# Reading a nanobody interface with a helix-turn-helix regulator

An arginine projects from one helix of the target, a bacterial helix-turn-helix transcriptional regulator, offering both a charged tip and a long aliphatic stem. A 126-residue nanobody, the binder, is modelled against this residue and the surrounding helices and loops. All structures and outcomes here are computed rather than measured, each effect reflecting a prediction about the interface.

Target sequence: MQQGHAELQARVVLAQNMRLLRAERSLSQEALADLAGLHRTYIGAIERGERNLSIDNVERIAIALGVHITRLFQETQTPEQKP

Starting nanobody: QVQLVESGGGSVQAGGSLRLSCAASGNISGIQSVGWFRQAPGKEREGVAALIIKSGRAYYADSVKGRFTVSLDNAKNTVYLQMNSLKPEDTALYYCAAFEYDSGGDGYYGNGKIYWGQGTQVTVSA

Computed backbone of the complex, before any changes:
């Protein structure tokens, strides 16, 4: 039985933003992994919520996507709230 | 242990061209990609172009497509950014970054590094 480990909002929000930013750039999961210097299956595991990541890997991904790291945690994290 | 040195920056009139160099020294065999980034005064750093070393595939920001080209000279361990049709809005401090492959492919191993150059200034006057 899981106790308090499965529902971290940051992991879910990160996955959602990664999918969005990859799609905007027409990048496959494998292409993003290649750009970030990560194993080709790593992005998929992150986007399914199956892996913890270091802050270093979050930064690698942000840099590879060409965005400031804060874009990975922007408002898509907040369900349907007023702007 | 990788060191990156940018060069080739300077002042140029709008419509001109510059070629930036990102020369790598040290053990570069683990570098998987090189990216070019820029930061203008008062703005966030943004990605400009990137090159995957193994495949040679390049990616560009929309603002520079058709004007900038990234390339690699294996003999000199140098990545170039050819910048044509320069505009005043291209004025920025330009950096290269090299992405070292994580030998385990997993953040828990924590071995891969990103190496940054010191930056080279590009100024485009009207």

Numbering runs sequentially along each chain, not by an antibody scheme. Each round edits the current lead, the best design so far.

## Round 1: F99L

Q: Binder Phe99, in CDR3, rests against target Ala36, Arg60, Ile63 and Ala64. Does F99L compromise recognition of the target?

A: No, predicted recognition improves, and the edit is kept. Leucine retains all those partners except Ala64. Elsewhere, binder Ile114 reaches target Glu59, while binder Asp106 loses its salt bridge to target Arg51. A smaller hydrophobic side chain probably fits this space more comfortably.

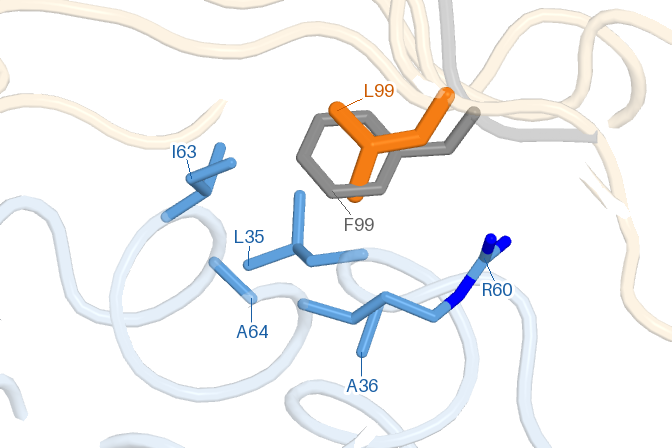
F99L is shown with the old side chain gray, the new one orange, and target residues including Ala36, Arg60 and Ile63 blue. Only one of the repeated predictions is pictured each time, with dashes for its possible hydrogen bonds; the text goes by what most predictions agree on, which may be fewer bonds.

## Round 2: S33W

Q: Binder Ser33, in CDR1, touches target Leu35 and hydrogen-bonds to its backbone. Does the S33W variant lose affinity for the target?

A: Yes, predicted affinity falls sharply, so serine stays. The variant cannot be placed reliably on the target. Tryptophan lacks the hydroxyl and is probably too bulky for so close an approach.

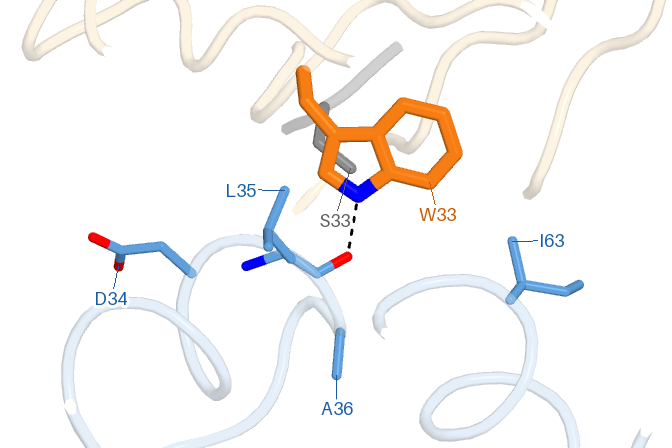
S33W is shown with target Asp34, Leu35, Ala36 and Ile63.

## Round 3: Y101F

Q: Binder Tyr101, in CDR3, lies against target loop residues Gly37 and Leu38. Does Y101F improve complementarity at the interface?

A: No, predicted binding is essentially unchanged, and tyrosine stays. Phenylalanine holds both contacts and adds target His39, suggesting that the hydroxyl is dispensable.

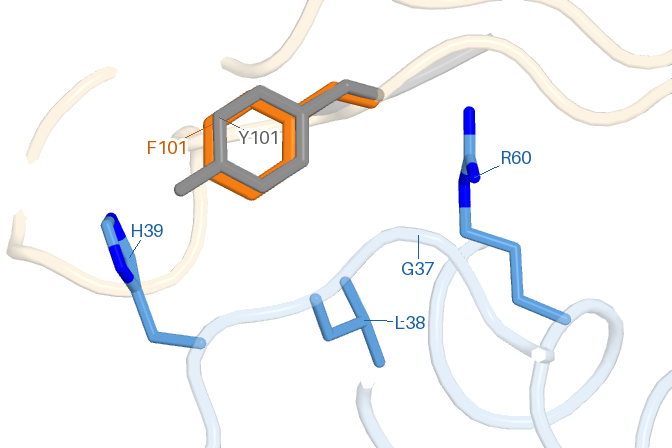
Y101F appears beside target Gly37, Leu38, His39 and Arg60.

## Round 4: L99E

Q: Binder Leu99 sits among target Ala36, Arg60 and Ile63. Would you expect L99E to help this binder engage the target?

A: No, it is predicted to hinder engagement severely, so leucine stays. No dependable bound arrangement emerges. Despite the nearby arginine, burying a carboxylate among nonpolar groups probably costs too much.

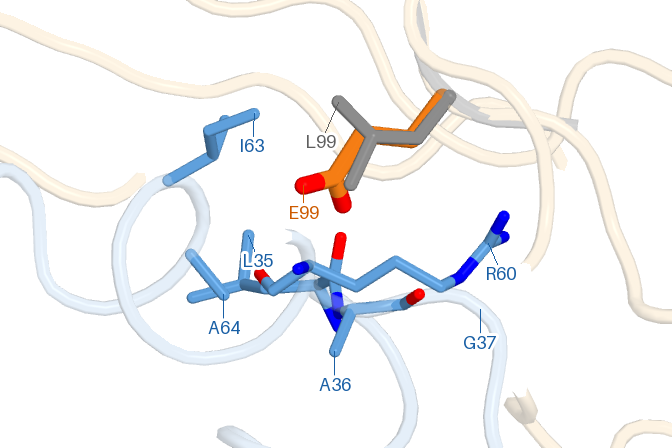
L99E is laid onto the earlier design's pose, near target Ala36, Arg60 and Ile63.

## Round 5: I114L

Q: Binder Ile114, in CDR3, contacts target Glu59, Arg60 and Ile63. Does I114L compromise recognition of the target?

A: Yes, predicted recognition is compromised, and the edit is dropped. Leucine still meets target Glu59 and Ile63 but loses Arg60. The two side chains are isomers, so the position of the branch probably matters.

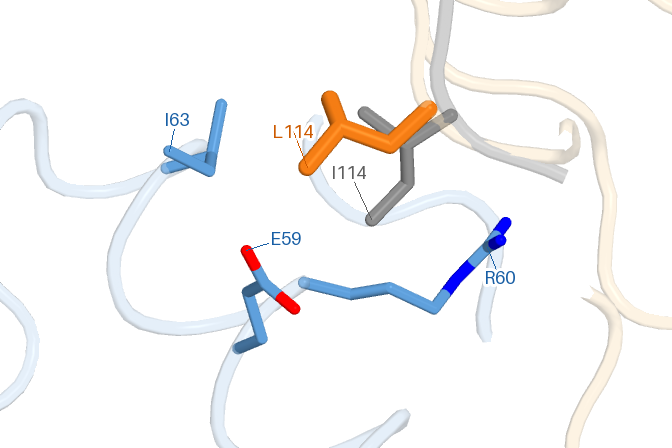
I114L is shown with target Glu59, Arg60 and Ile63.

## Round 6: D102N

Q: Binder Asp102, in CDR3, shares a backbone-to-backbone hydrogen bond with target Gly37. Does the D102N variant lose affinity for the target?

A: No, it gains predicted affinity, and the current lead becomes F99L+D102N. Asparagine keeps the backbone bond, hydrogen-bonds to target Asn57 and leans on target Arg60. Binder Asp106 also regains its salt bridge. The benefit could come from these contacts or from shedding a charge that is costly to bury.

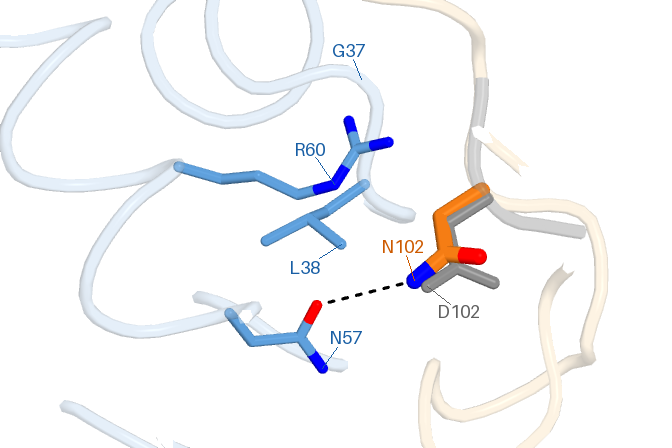
D102N appears with target Gly37, Leu38, Asn57 and Arg60.

## Round 7: D106K

Q: Binder Asp106, in CDR3, forms a salt bridge with target Arg51. Does D106K improve complementarity at the interface?

A: No, modelled binding is about the same, and aspartate stays. Lysine finds no lasting partner, and binder Tyr59 and Ile114 lose target Ala31 and Glu59, respectively. Since charge reversal is tolerated, the salt bridge probably contributes little.

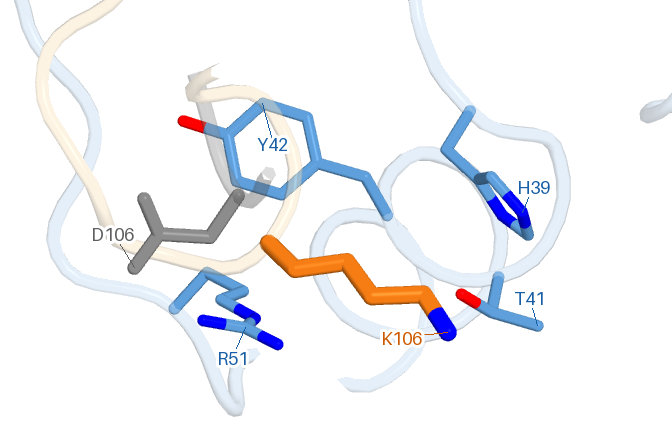
D106K is shown with target His39, Thr41, Tyr42 and Arg51.

## Round 8: N102V

Q: Binder Asn102 hydrogen-bonds to target Gly37 and Asn57 and touches Arg60. Would you expect N102V to help this binder engage the target?

A: No, predicted engagement seems unaffected, so asparagine stays. Valine keeps the backbone bond and contacts target Leu38 and Arg60, while binder Gly105 gains a backbone bond with target His39. The bond to target Asn57 thus looks replaceable, and neutrality may be the advantage both residues hold over aspartate.

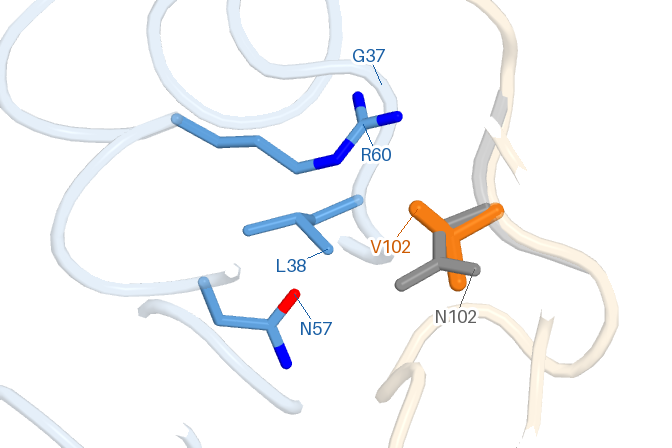
N102V appears with target Gly37, Leu38, Asn57 and Arg60.

## Round 9: E100Q

Q: Binder Glu100, in CDR3, hydrogen-bonds through its backbone to target Arg60. Does E100Q compromise recognition of the target?

A: No, predicted recognition is essentially unaffected, and the current lead stands. Glutamine makes the same backbone bond, which probably explains why the charge matters little.

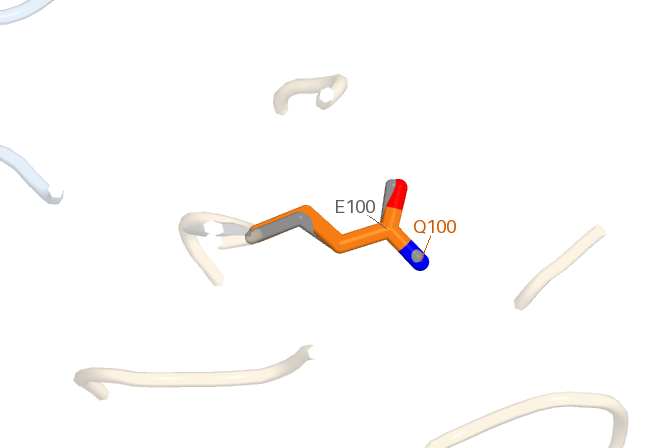
E100Q is shown with no target residue close enough to draw.

## Round 10: K113P

Q: Binder Lys113, in CDR3, only grazes target Arg60. Does the K113P variant lose affinity for the target?

A: Yes, much of the predicted affinity is lost, so lysine stays. Proline grazes the same arginine, but binder Asn102 loses target Gly37, Asn57 and Arg60. New contacts from binder Phe37 to target Gly66 and binder Tyr109 to target Tyr42 do not compensate. Proline's restricted backbone probably reshapes CDR3.

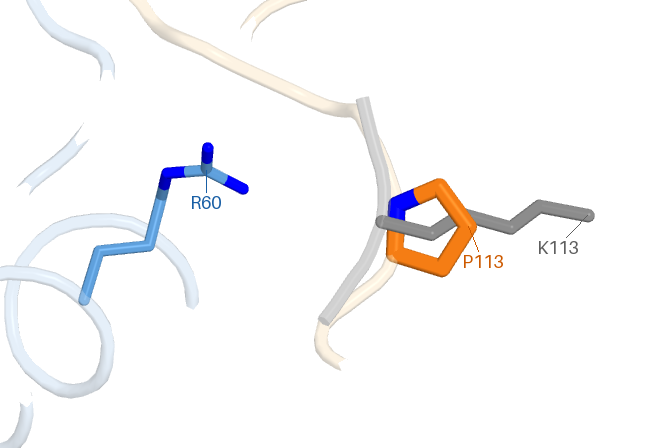
K113P is shown beside target Arg60.

## Round 11: G105M

Q: Binder Gly105, in CDR3, has no consistent partner on the target. Does G105M improve complementarity at the interface?

A: No, predicted binding hardly changes, and glycine stays. Methionine merely brushes target Arg51, probably burying too little surface to matter.

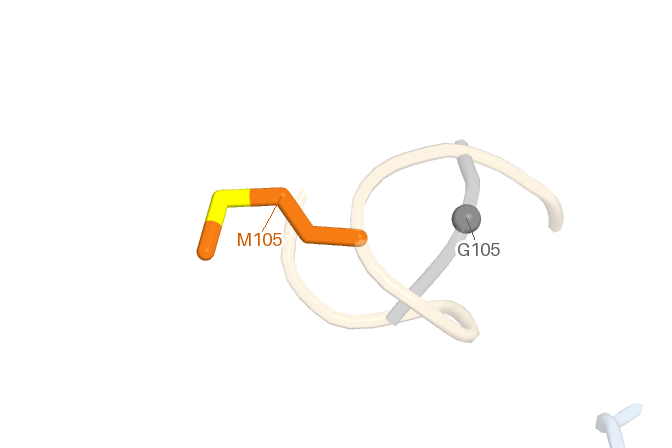
G105M is shown without target residues, none being near enough to draw.

## Round 12: L99F

Q: Binder Leu99 contacts target Ala36, Arg60 and Ile63, now with D102N in place. Would you expect the reversion L99F to help this binder engage the target?

A: No, it is predicted to hinder engagement greatly, so leucine stays. Phenylalanine gains target Ala64 but loses Arg60, and binder Ile114 parts from target Glu59. As in round 1, the ring seems to fit less well than leucine.

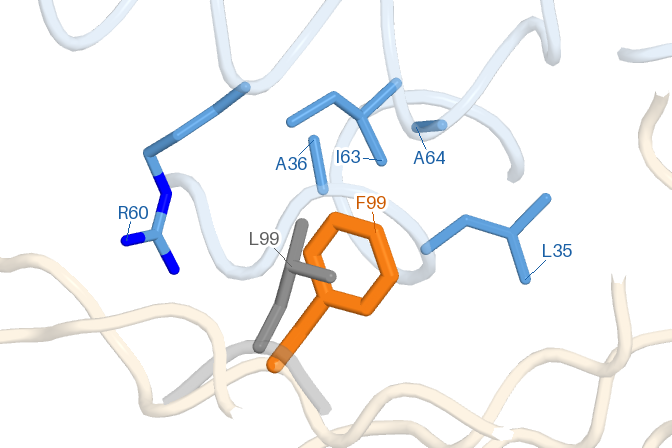
L99F appears among target Ala36, Arg60, Ile63 and Ala64.

## Round 13: Y59W

Q: Binder Tyr59, in CDR2, rests on target Leu27, Ala31 and Leu35. Does Y59W compromise recognition of the target?

A: No, predicted recognition improves, and the edit joins the current lead. On the target, tryptophan keeps Leu27, trades Ala31 and Leu35 for Arg25, Leu65 and Gly66, and hydrogen-bonds to the Ala64 backbone. Binder Phe37 and Ile52 pick up target Gly66 and Ala31, respectively. The indole probably suits this patch by combining a broad surface with a hydrogen-bond donor.

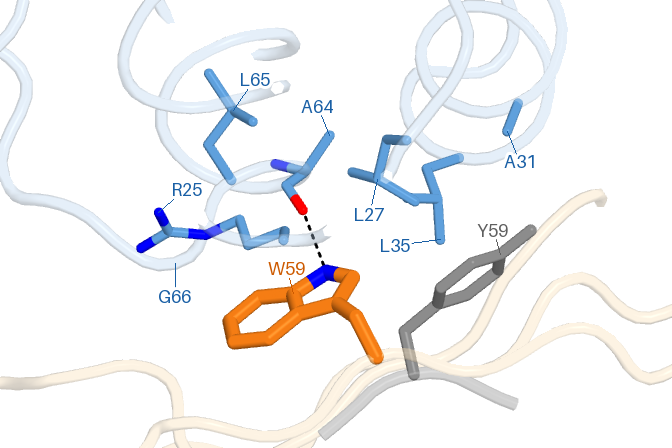
Y59W is shown with target Arg25, Leu27, Ala64, Leu65 and Gly66.

## Round 14: I52F

Q: Binder Ile52, in CDR2, sits against target helix residues Ala31, Asp34 and Leu35. Does the I52F variant lose affinity for the target?

A: Yes, predicted affinity drops steeply, and isoleucine stays. There is no trustworthy pose to inspect, but the larger, rigid ring may crowd the helix.

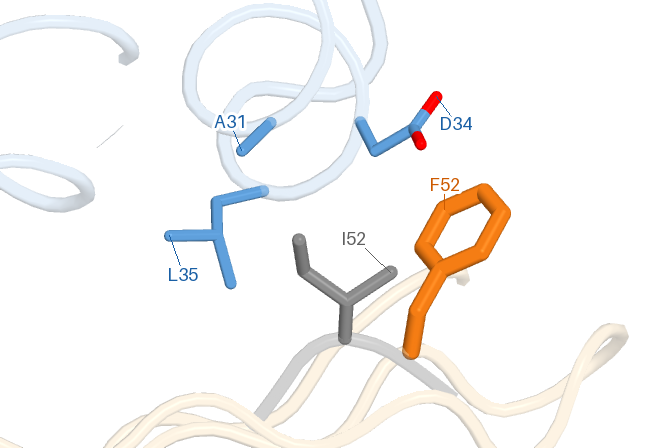
I52F appears with target Ala31, Asp34 and Leu35.

## Round 15: D106Y

Q: Binder Asp106 lies against target Arg51 and pairs with its charge. Does D106Y improve complementarity at the interface?

A: No, computed binding is roughly unchanged, so aspartate stays. Tyrosine only skims target Tyr42 and Arg51. With acidic, basic and aromatic residues faring alike, this position seems peripheral.

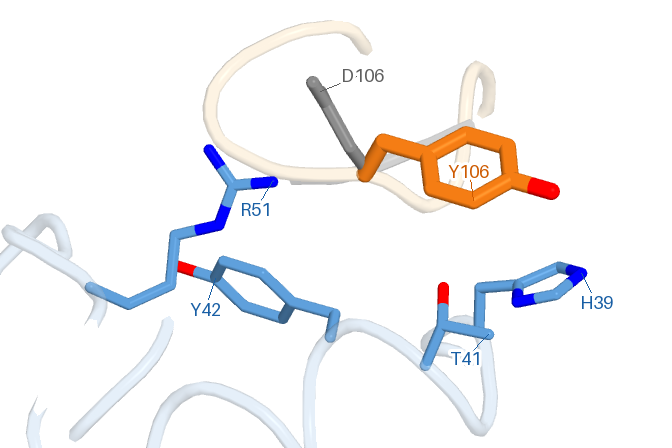
D106Y is shown with target His39, Thr41, Tyr42 and Arg51.

## Round 16: Y108S

Q: Binder Tyr108, in CDR3, makes no persistent contact with the target. Would you expect Y108S to help engagement?

A: No, predicted engagement seems unaffected, and the current lead stands. Serine finds no steady partner either, suggesting that the interface does not depend on this ring.

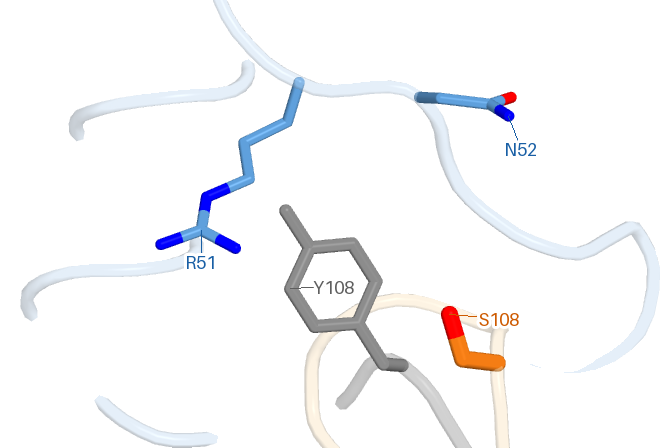
Y108S appears with target Arg51 and Asn52.

## Round 17: E100W

Q: Binder Glu100 meets target Arg60 through a backbone hydrogen bond. Does E100W compromise recognition of the target?

A: Yes, predicted recognition is compromised, so glutamate stays. Tryptophan loses that bond, binder Tyr101 loses target Leu38, and binder Asn102 loses its bonds to target Gly37 and Asn57. Binder Leu99 and Ile114 gain target Ala64 and Glu59, respectively, without making up the difference. Since glutamine is tolerated, bulk that displaces the loop is a likelier cause than lost charge.

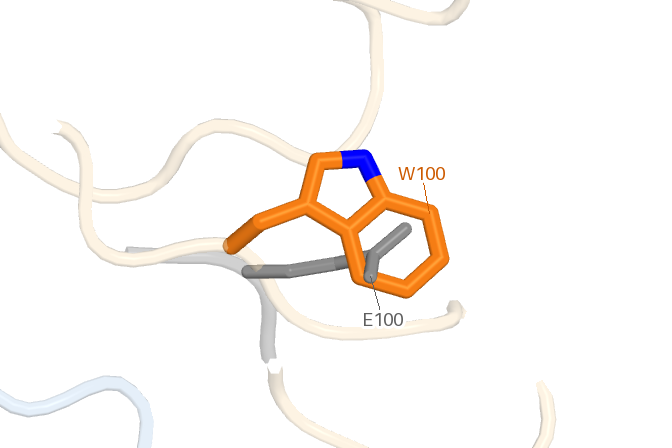
E100W is shown with no target residue within drawing range.

## The best design

The best design is Y59W+F99L+D102N, predicted to bind far better than the start through a confidently modelled interface.

Final nanobody: QVQLVESGGGSVQAGGSLRLSCAASGNISGIQSVGWFRQAPGKEREGVAALIIKSGRAWYADSVKGRFTVSLDNAKNTVYLQMNSLKPEDTALYYCAALEYNSGGDGYYGNGKIYWGQGTQVTVSA

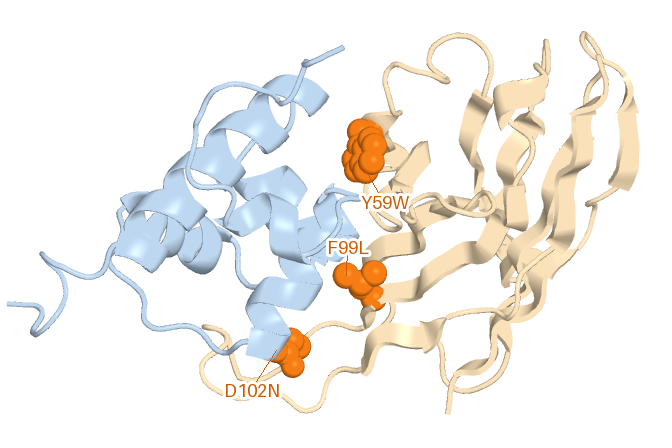
The final complex shows the target in pale blue and the binder in pale orange, with the Y59W+F99L+D102N side chains as orange spheres.

## What this target wants

The predictions favor hydrophobic side chains of well-matched shape. Binder Leu99 and Ile114 sit against target Arg60 and Ile63, binder Ile52 covers the helix bearing target Leu35, and binder Trp59 spans target Leu27 and Leu65. Framework residues Phe37 and Trp116 of the binder also meet target Ile63, though neither is tested.

They also favor a small residue such as serine at binder position 33, a neutral asparagine or valine at 102, and a CDR3 shape that preserves backbone hydrogen bonds to target Gly37 and Arg60. Binder position 101 accepts tyrosine or phenylalanine, 100 accepts glutamate or glutamine, and 105, 106 and 108 tolerate the edits tried.

On the binder, the predictions argue against tryptophan at 33 or 100, phenylalanine at 52 or 99, a negative charge at 99, leucine at 114 and proline at 113.